User: The target is a cupin domain-containing protein from Alphaproteobacteria, possibly a single domain of it: MFVALALAAAQTAVPADLDAVVAAPRNHVVLLENDEVRVLQVTVAPGETEAIHEHRWPSVIHIQSWQPAEDVRYAVRNGRMVELSRTALPAGAPPPAIWSPREEPHAITNKGSAPFRLFRVELKRPPR

The starting minibinder is: MTEEELVELIVFLQAALLGGGPPTEERERRLEALRRRMLELLTAEQAMDFFVEWYYEVARNLEAGRQAPSLDELERMFDEFVRRNR

Here is the predicted structure of the unmutated complex.
Amino acid sequence: MFVALALAAAQTAVPADLDAVVAAPRNHVVLLENDEVRVLQVTVAPGETEAIHEHRWPSVIHIQSWQPAEDVRYAVRNGRMVELSRTALPAGAPPPAIWSPREEPHAITNKGSAPFRLFRVELKRPPR
Amino acid sequence: MTEEELVELIVFLQAALLGGGPPTEERERRLEALRRRMLELLTAEQAMDFFVEWYYEVARNLEAGRQAPSLDELERMFDEFVRRNR
Repeated sequence: MFVALALAAAQTAVPADLDAVVAAPRNHVVLLENDEVRVLQVTVAPGETEAIHEHRWPSVIHIQSWQPAEDVRYAVRNGRMVELSRTALPAGAPPPAIWSPREEPHAITNKGSAPFRLFRVELKRPPR
Repeated sequence: MTEEELVELIVFLQAALLGGGPPTEERERRLEALRRRMLELLTAEQAMDFFVEWYYEVARNLEAGRQAPSLDELERMFDEFVRRNR
């Protein structure tokens, strides 16, 4: 079976499900989940680039290990993923816990020499 | 995952929010006491329900630009949760 033409089409197509645990399962491991919350262990190895994924729910993020990183943001346009921006994340670690709204499709590249690691505590309903 | 492992993860995440500075012996004792009480007083499902209640409170504070709630608040919310669910 030849995959070359299928790979070209797949690289330009929008995946059916951009949920982080489906689109980037290597980097997003579910630790706990119920109807209200999902807790992810997020890991990006040195030099690794995540597959493109989104974060559908806002989160409390716990930083475990911060590394220099590049964050590339995408949009779906005409059935294709289009790069919108490319931002170097600061080398200095953010506060230990931060608030994150929903995130449109993106991919992190770890530019450091150690793992980029955090927990996401995703809240499946808006904060009341 | 065992109930003990679940409670350990829950309390680890809660302790991470208390942040900053070296941990004191008092803070460590209070967190260990919370862990023990959670295992003694709550089922795994109840521990998850408390985890949810706590994190929605955290989210409300952080989204508003306030700090995460204190250890005093965590302990108070836990005591109230136990009372409501006994």

Where do they meet?

Expert: The binder's first and third helices cover target strands bearing Leu32, Val37, Val39, His62, Trp99, Phe119 and Val121, and reach target loops at Glu36 and Arg125 to Arg128. All structures and binding outcomes here are predictions, not measurements.

User: The first trial puts alanine in place of binder Leu13 and valine in place of loop residue Leu17, which touch target Phe119 and His62 respectively. What happens?

Expert: The variant roughly ties in silico, so the start remains the incumbent, the best design so far. Val17 keeps target His62, while Ala13 only grazes it, suggesting that leucine's bulk at 13 is dispensable.

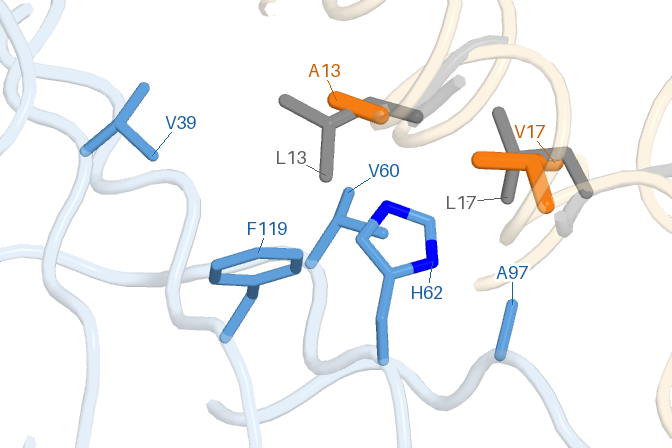
Leu13 to alanine and Leu17 to valine near target His62 and Phe119, with old side chains gray, new ones orange and target residues blue. The close-ups each come from a single predicted structure, whose polar contacts are dashed; a bond that most other predictions lack is treated as absent in the text.

User: What about leucine in place of Ala16 and isoleucine in place of Phe51? The alanine grazes target His62 and Pro96; the phenylalanine, in the third helix, covers Val37, Val39 and Val121.

Expert: This underperforms badly in silico. Leu16 reaches target His62 and Phe119, but Ile51 has no stable partner, probably being too short to reach the valines.

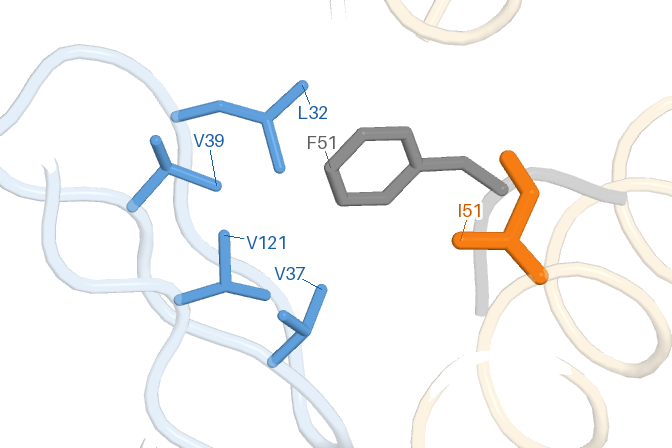
Phe51 to isoleucine beside target Val37, Val39 and Val121.

User: And tyrosine in place of that Phe51, with phenylalanine in place of Tyr56? Tyr56 lies against target Leu123, Arg125 and Pro127 and hydrogen-bonds to the Glu36 and Arg125 backbones.

Expert: The pair underperforms in silico. Tyr51 loses target Val121, and Phe56 stays packed but lacks the hydrogen bonds. Adding a hydroxyl near valines or removing one from the loop could each be costly.

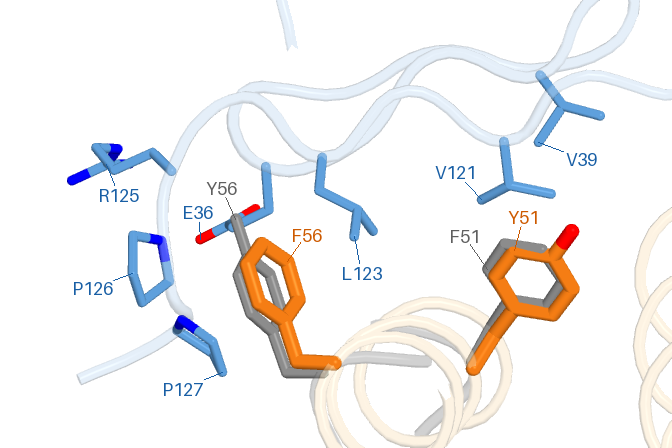
Phe51 to tyrosine and Tyr56 to phenylalanine, with target Glu36, Val39, Val121 and Arg125.

User: Next comes methionine in place of Phe12, which touches target Phe119, and arginine in place of Phe51 on the valines.

Expert: It underperforms the incumbent by a wide margin in silico. Neither new residue holds a contact, and arginine's charge likely suits the nonpolar patch poorly.

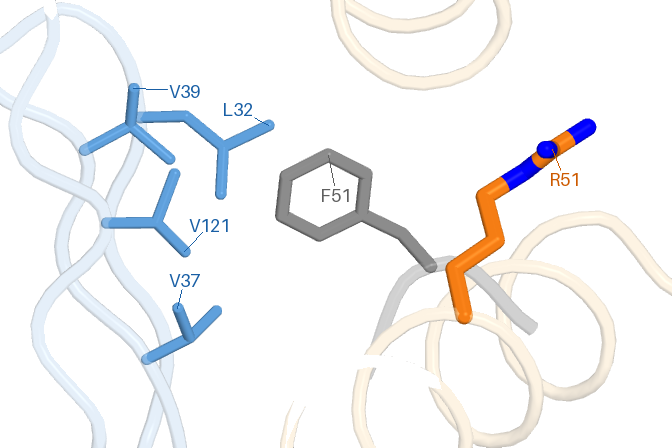
Phe51 to arginine near target Leu32, Val37, Val39 and Val121.

User: How about glutamate in place of Tyr56, on the target loops, and tyrosine in place of Arg60, which touches target Arg128?

Expert: In silico, that underperforms heavily. Tyr60 keeps its partner. Glu56 forms a salt bridge with target Arg125 but sits near the likewise negative Glu36; repulsion and the loss of tyrosine's packing and hydrogen bonds may outweigh the bridge.

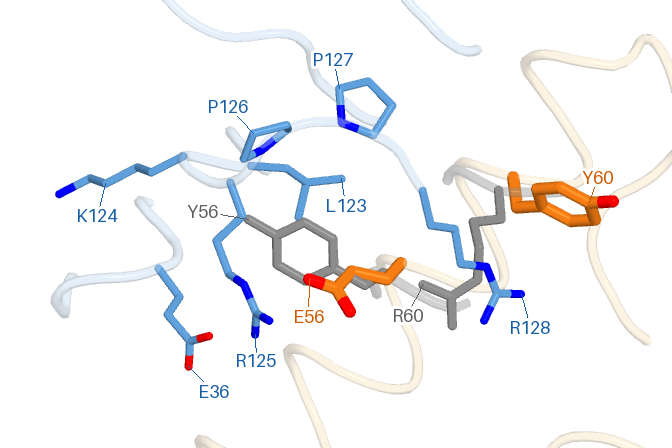
Tyr56 to glutamate and Arg60 to tyrosine, with target Glu36, Arg125 and Arg128.

User: And valine in place of Ala16, at the edge of target His62, with methionine in place of Glu63, against target Trp99?

Expert: They come out about level in silico, and the incumbent stays. Met63 keeps target Trp99 and adds Pro127, while Val16 finds no lasting partner. The added nonpolar contact seems to count for little.

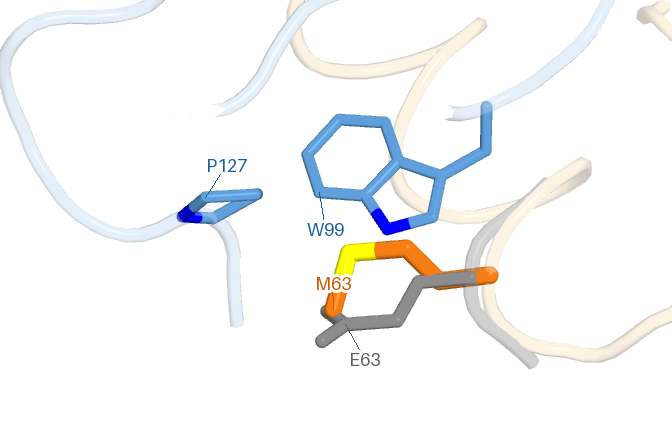
Glu63 to methionine beside target Trp99 and Pro127.

User: What of asparagine in place of Phe51, on the valines, and tyrosine in place of Ala59, which meets target Trp99 and Pro127?

Expert: This trial greatly underperforms in silico. Small, polar Asn51 loses the valines. Tyr59 retains only target Trp99, and binder Glu63 loses that contact, possibly through crowding.

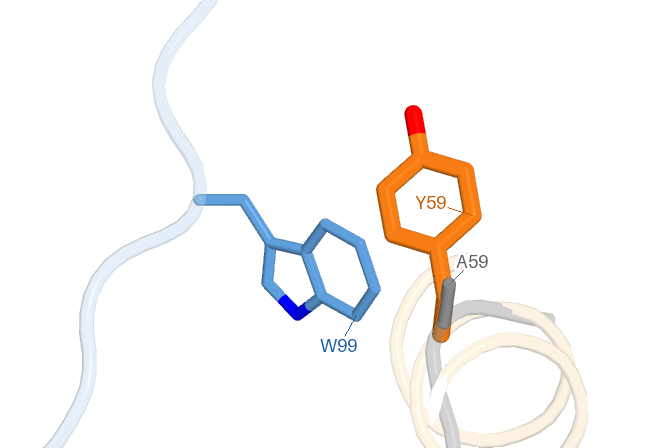
Ala59 to tyrosine beside target Trp99, with the old binder laid onto the new pose.

User: Then methionine in place of Ala16, skimming target His62, and valine in place of Phe51 on the valine patch?

Expert: The design underperforms in silico. Met16 reaches target His62, Gln64 and Phe119, but Val51 makes no consistent contact. Being nonpolar appears insufficient at 51 without a ring's reach.

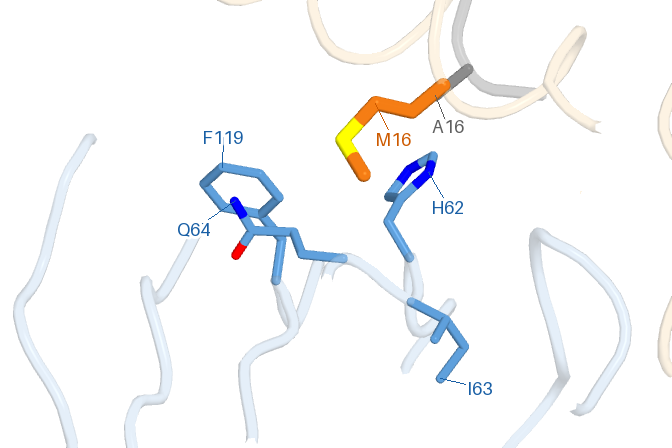
Ala16 to methionine near target His62, Gln64 and Phe119.

User: Consider tryptophan in place of Met48, which touches target Leu32 and Asn34, and lysine in place of the loop-bound Tyr56.

Expert: In silico it underperforms. Trp48 adds target Glu33 and Val37. Lys56 pairs with target Glu36 and keeps the Arg125 backbone bond, but loses Leu123. A salt bridge may not replace aromatic packing, though tryptophan could also be responsible.

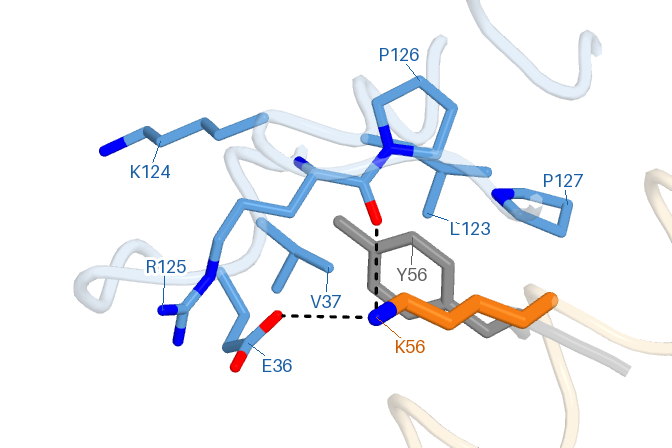
Tyr56 to lysine among target Glu36, Leu123, Arg125 and Pro127.

User: What about isoleucine in place of Val52, against target Glu36 and Val37, and histidine in place of Tyr55, which touches target Val60 and Val121 and hydrogen-bonds to His62?

Expert: The result is comparable in silico, leaving the incumbent in place. Both substitutions preserve their contacts, hydrogen bond included, presumably because each keeps similar chemistry.

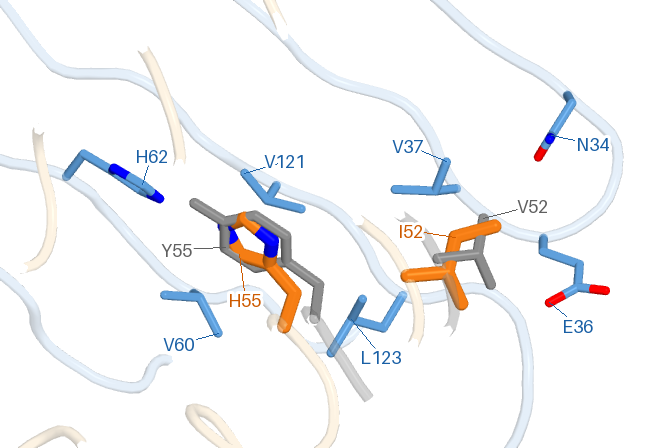
Val52 to isoleucine and Tyr55 to histidine, with target Val37, Val60, His62 and Val121.

User: And tyrosine in place of Met48, by target Leu32 and Asn34, with phenylalanine in place of Ala59, by Trp99 and Pro127?

Expert: That underperforms severely in silico. The binder cannot be placed reliably, so there are no contacts to interpret. A ring may not fit at 59, but neither substitution is tested alone.

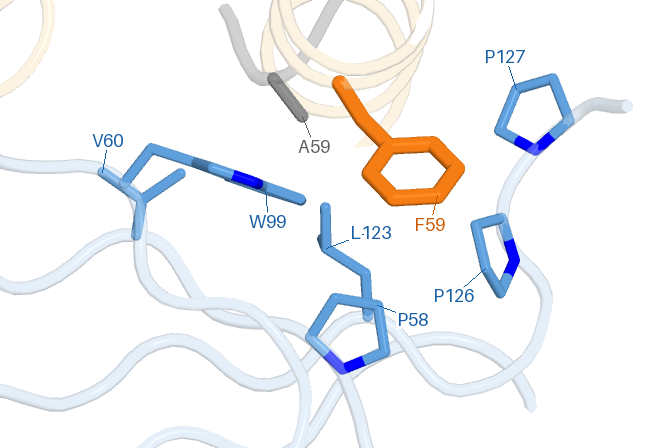
Ala59 to phenylalanine, with target Val60, Trp99 and Pro127.

User: Next is phenylalanine in place of Met1, which brushes target Leu31, and leucine in place of Met48, on Leu32 and Asn34.

Expert: The combination underperforms in silico. Phe1 gains target Leu32 while Leu48 loses it, so a branched chain may fit there less well than flexible methionine.

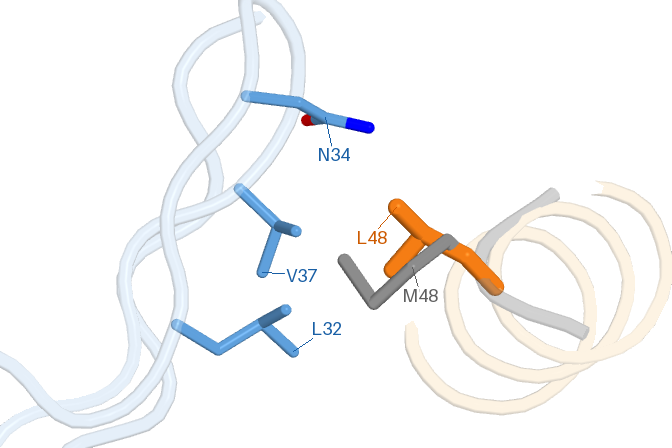
Met48 to leucine near target Leu32, Asn34 and Val37.

User: How about serine in place of Ala16, which grazes target His62, and proline in place of Leu17, which rests on it?

Expert: This outperforms the start in silico and becomes the incumbent, carrying both substitutions forward. Each new residue lies against target His62. Proline may stiffen the loop after the first helix and seat the serine, though their contributions cannot be separated.

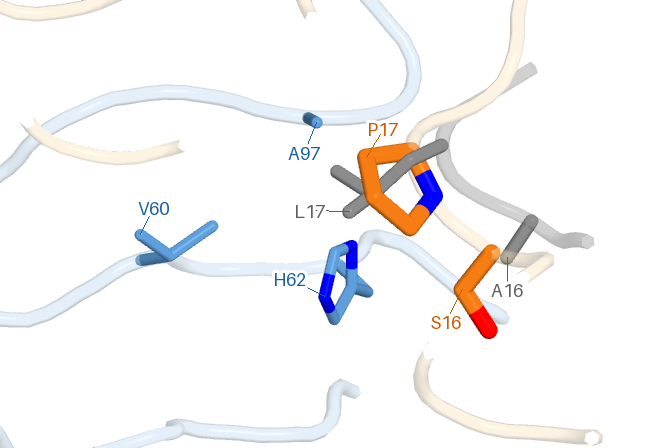
Ala16 to serine and Leu17 to proline near target Val60, His62 and Ala97.

User: On that design, what of glutamate in place of Phe12, against target Phe119, and valine in place of Tyr55, against Val60, His62 and Val121?

Expert: The pair outperforms the incumbent in silico, and both are kept. Glu12 still touches target Phe119, while Val55 retains only Val121. Binder Ser16 now hydrogen-bonds to target His62, perhaps taking over from the tyrosine, but the contacts do not fully explain the gain.

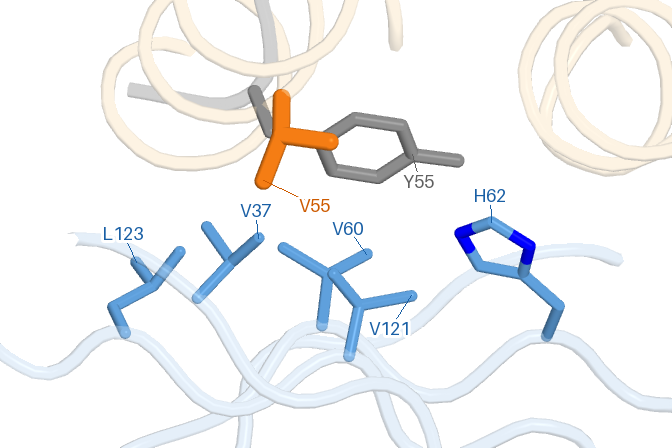
Tyr55 to valine, with target Val60, His62 and Val121.

User: Then tyrosine in place of Ser16, bonded to target His62, and glutamate in place of Met48, on Leu32 and Asn34?

Expert: Little changes in silico, so neither is adopted. Tyr16 trades the hydrogen bond for packing across target His62, Gln64 and Phe119. Glu48 keeps target Leu32 and hydrogen-bonds to Asn34. Gains and losses plausibly cancel.

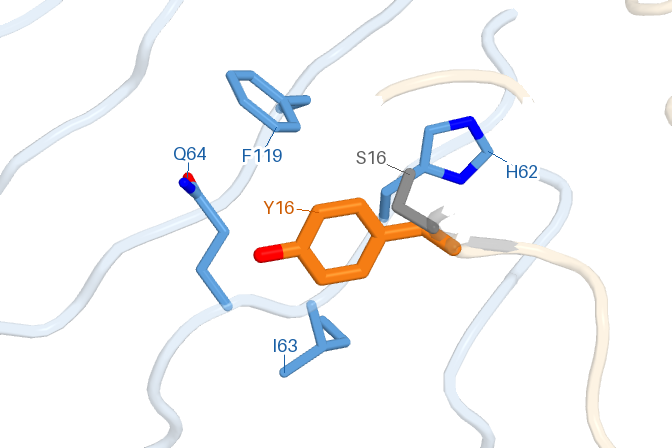
Ser16 to tyrosine beside target His62, Gln64 and Phe119.

User: And phenylalanine in place of Leu13, now touching target Val39 and Phe119, with alanine in place of Val52, on Glu36 and Val37?

Expert: It underperforms in silico. Phe13 adds target Leu32 and Ala52 keeps its partners, but binder Leu9 loses target Leu31 and binder Glu12 loses Phe119. The ring may displace its neighbors, or alanine may fill too little space.

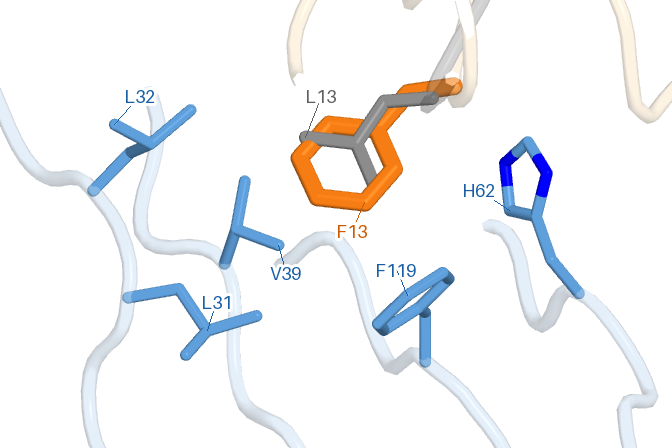
Leu13 to phenylalanine among target Leu32, Val39 and Phe119.

User: What about arginine in place of that same Leu13, and asparagine in place of Arg60, which now just brushes target Pro127 and Arg128?

Expert: In silico, the variant underperforms sharply. Asn60 hydrogen-bonds to the target's Arg128 backbone, but Arg13 loses Val39 and keeps only Phe119. Charge is probably unwelcome in this nonpolar spot.

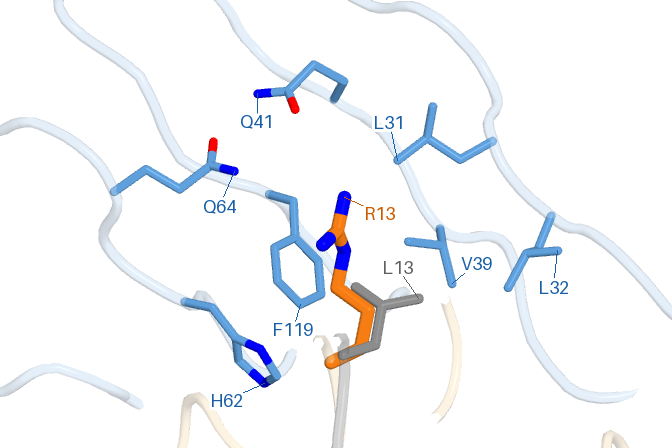
Leu13 to arginine near target Val39 and Phe119.

User: And aspartate in place of Leu9, against target Leu31 and Leu32, with glutamate in place of Leu13, against Val39 and Phe119?

Expert: This underperforms by a large margin in silico. Asp9 loses both target leucines, and Glu13 retains only Phe119. Carboxylates likely pay a price for shedding water against these nonpolar strands.

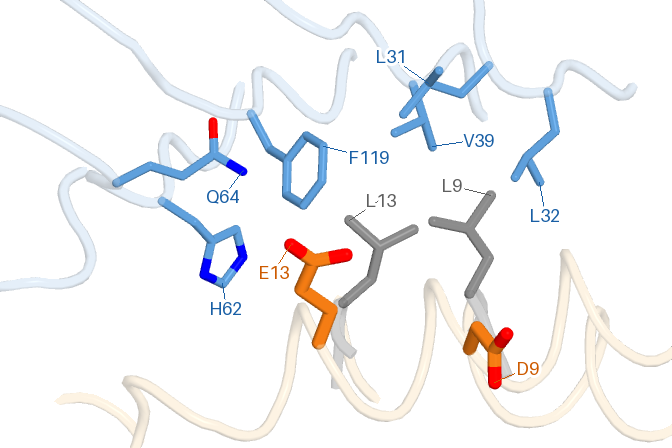
Leu9 to aspartate and Leu13 to glutamate, with target Leu31, Leu32, Val39 and Phe119.

User: Which design is best overall?

Expert: The incumbent with Glu12, Ser16, Pro17 and Val55 far outperforms the start in silico, and its interface is predicted with confidence: MTEEELVELIVELQASPLGGGPPTEERERRLEALRRRMLELLTAEQAMDFFVEWVYEVARNLEAGRQAPSLDELERMFDEFVRRNR

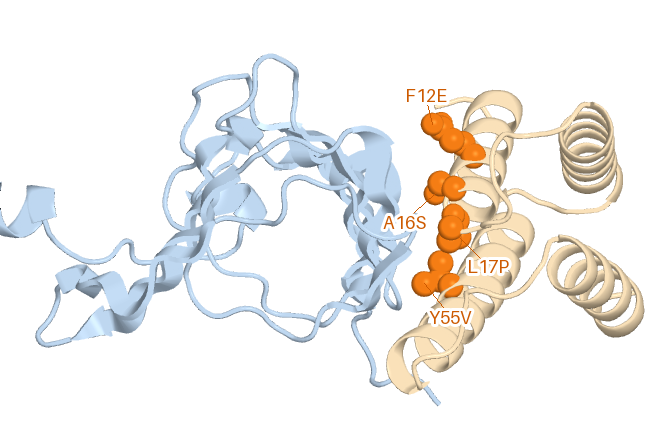
The final complex, with the target pale blue, the binder pale orange and side chains that differ from the start as orange spheres.

User: What does this target want from a binder?

Expert: Substitutions come in pairs, so individual roles are inferred. The predictions favor phenylalanine at binder position 51 on target Val37 and Val39, and tyrosine at 56, packing along the target loop and bonding to the Arg125 backbone. They favor nonpolar residues such as leucine at 9 and 13, serine and proline together at 16 and 17 beside target His62, and glutamate at 12 paired with valine at 55. Methionine or glutamate appears acceptable at 48, as does valine or isoleucine at 52. They disfavor charge at 9 or 13, large rings at 59 beside target Trp99, and giving up the aromatic side chain at either 51 or 56.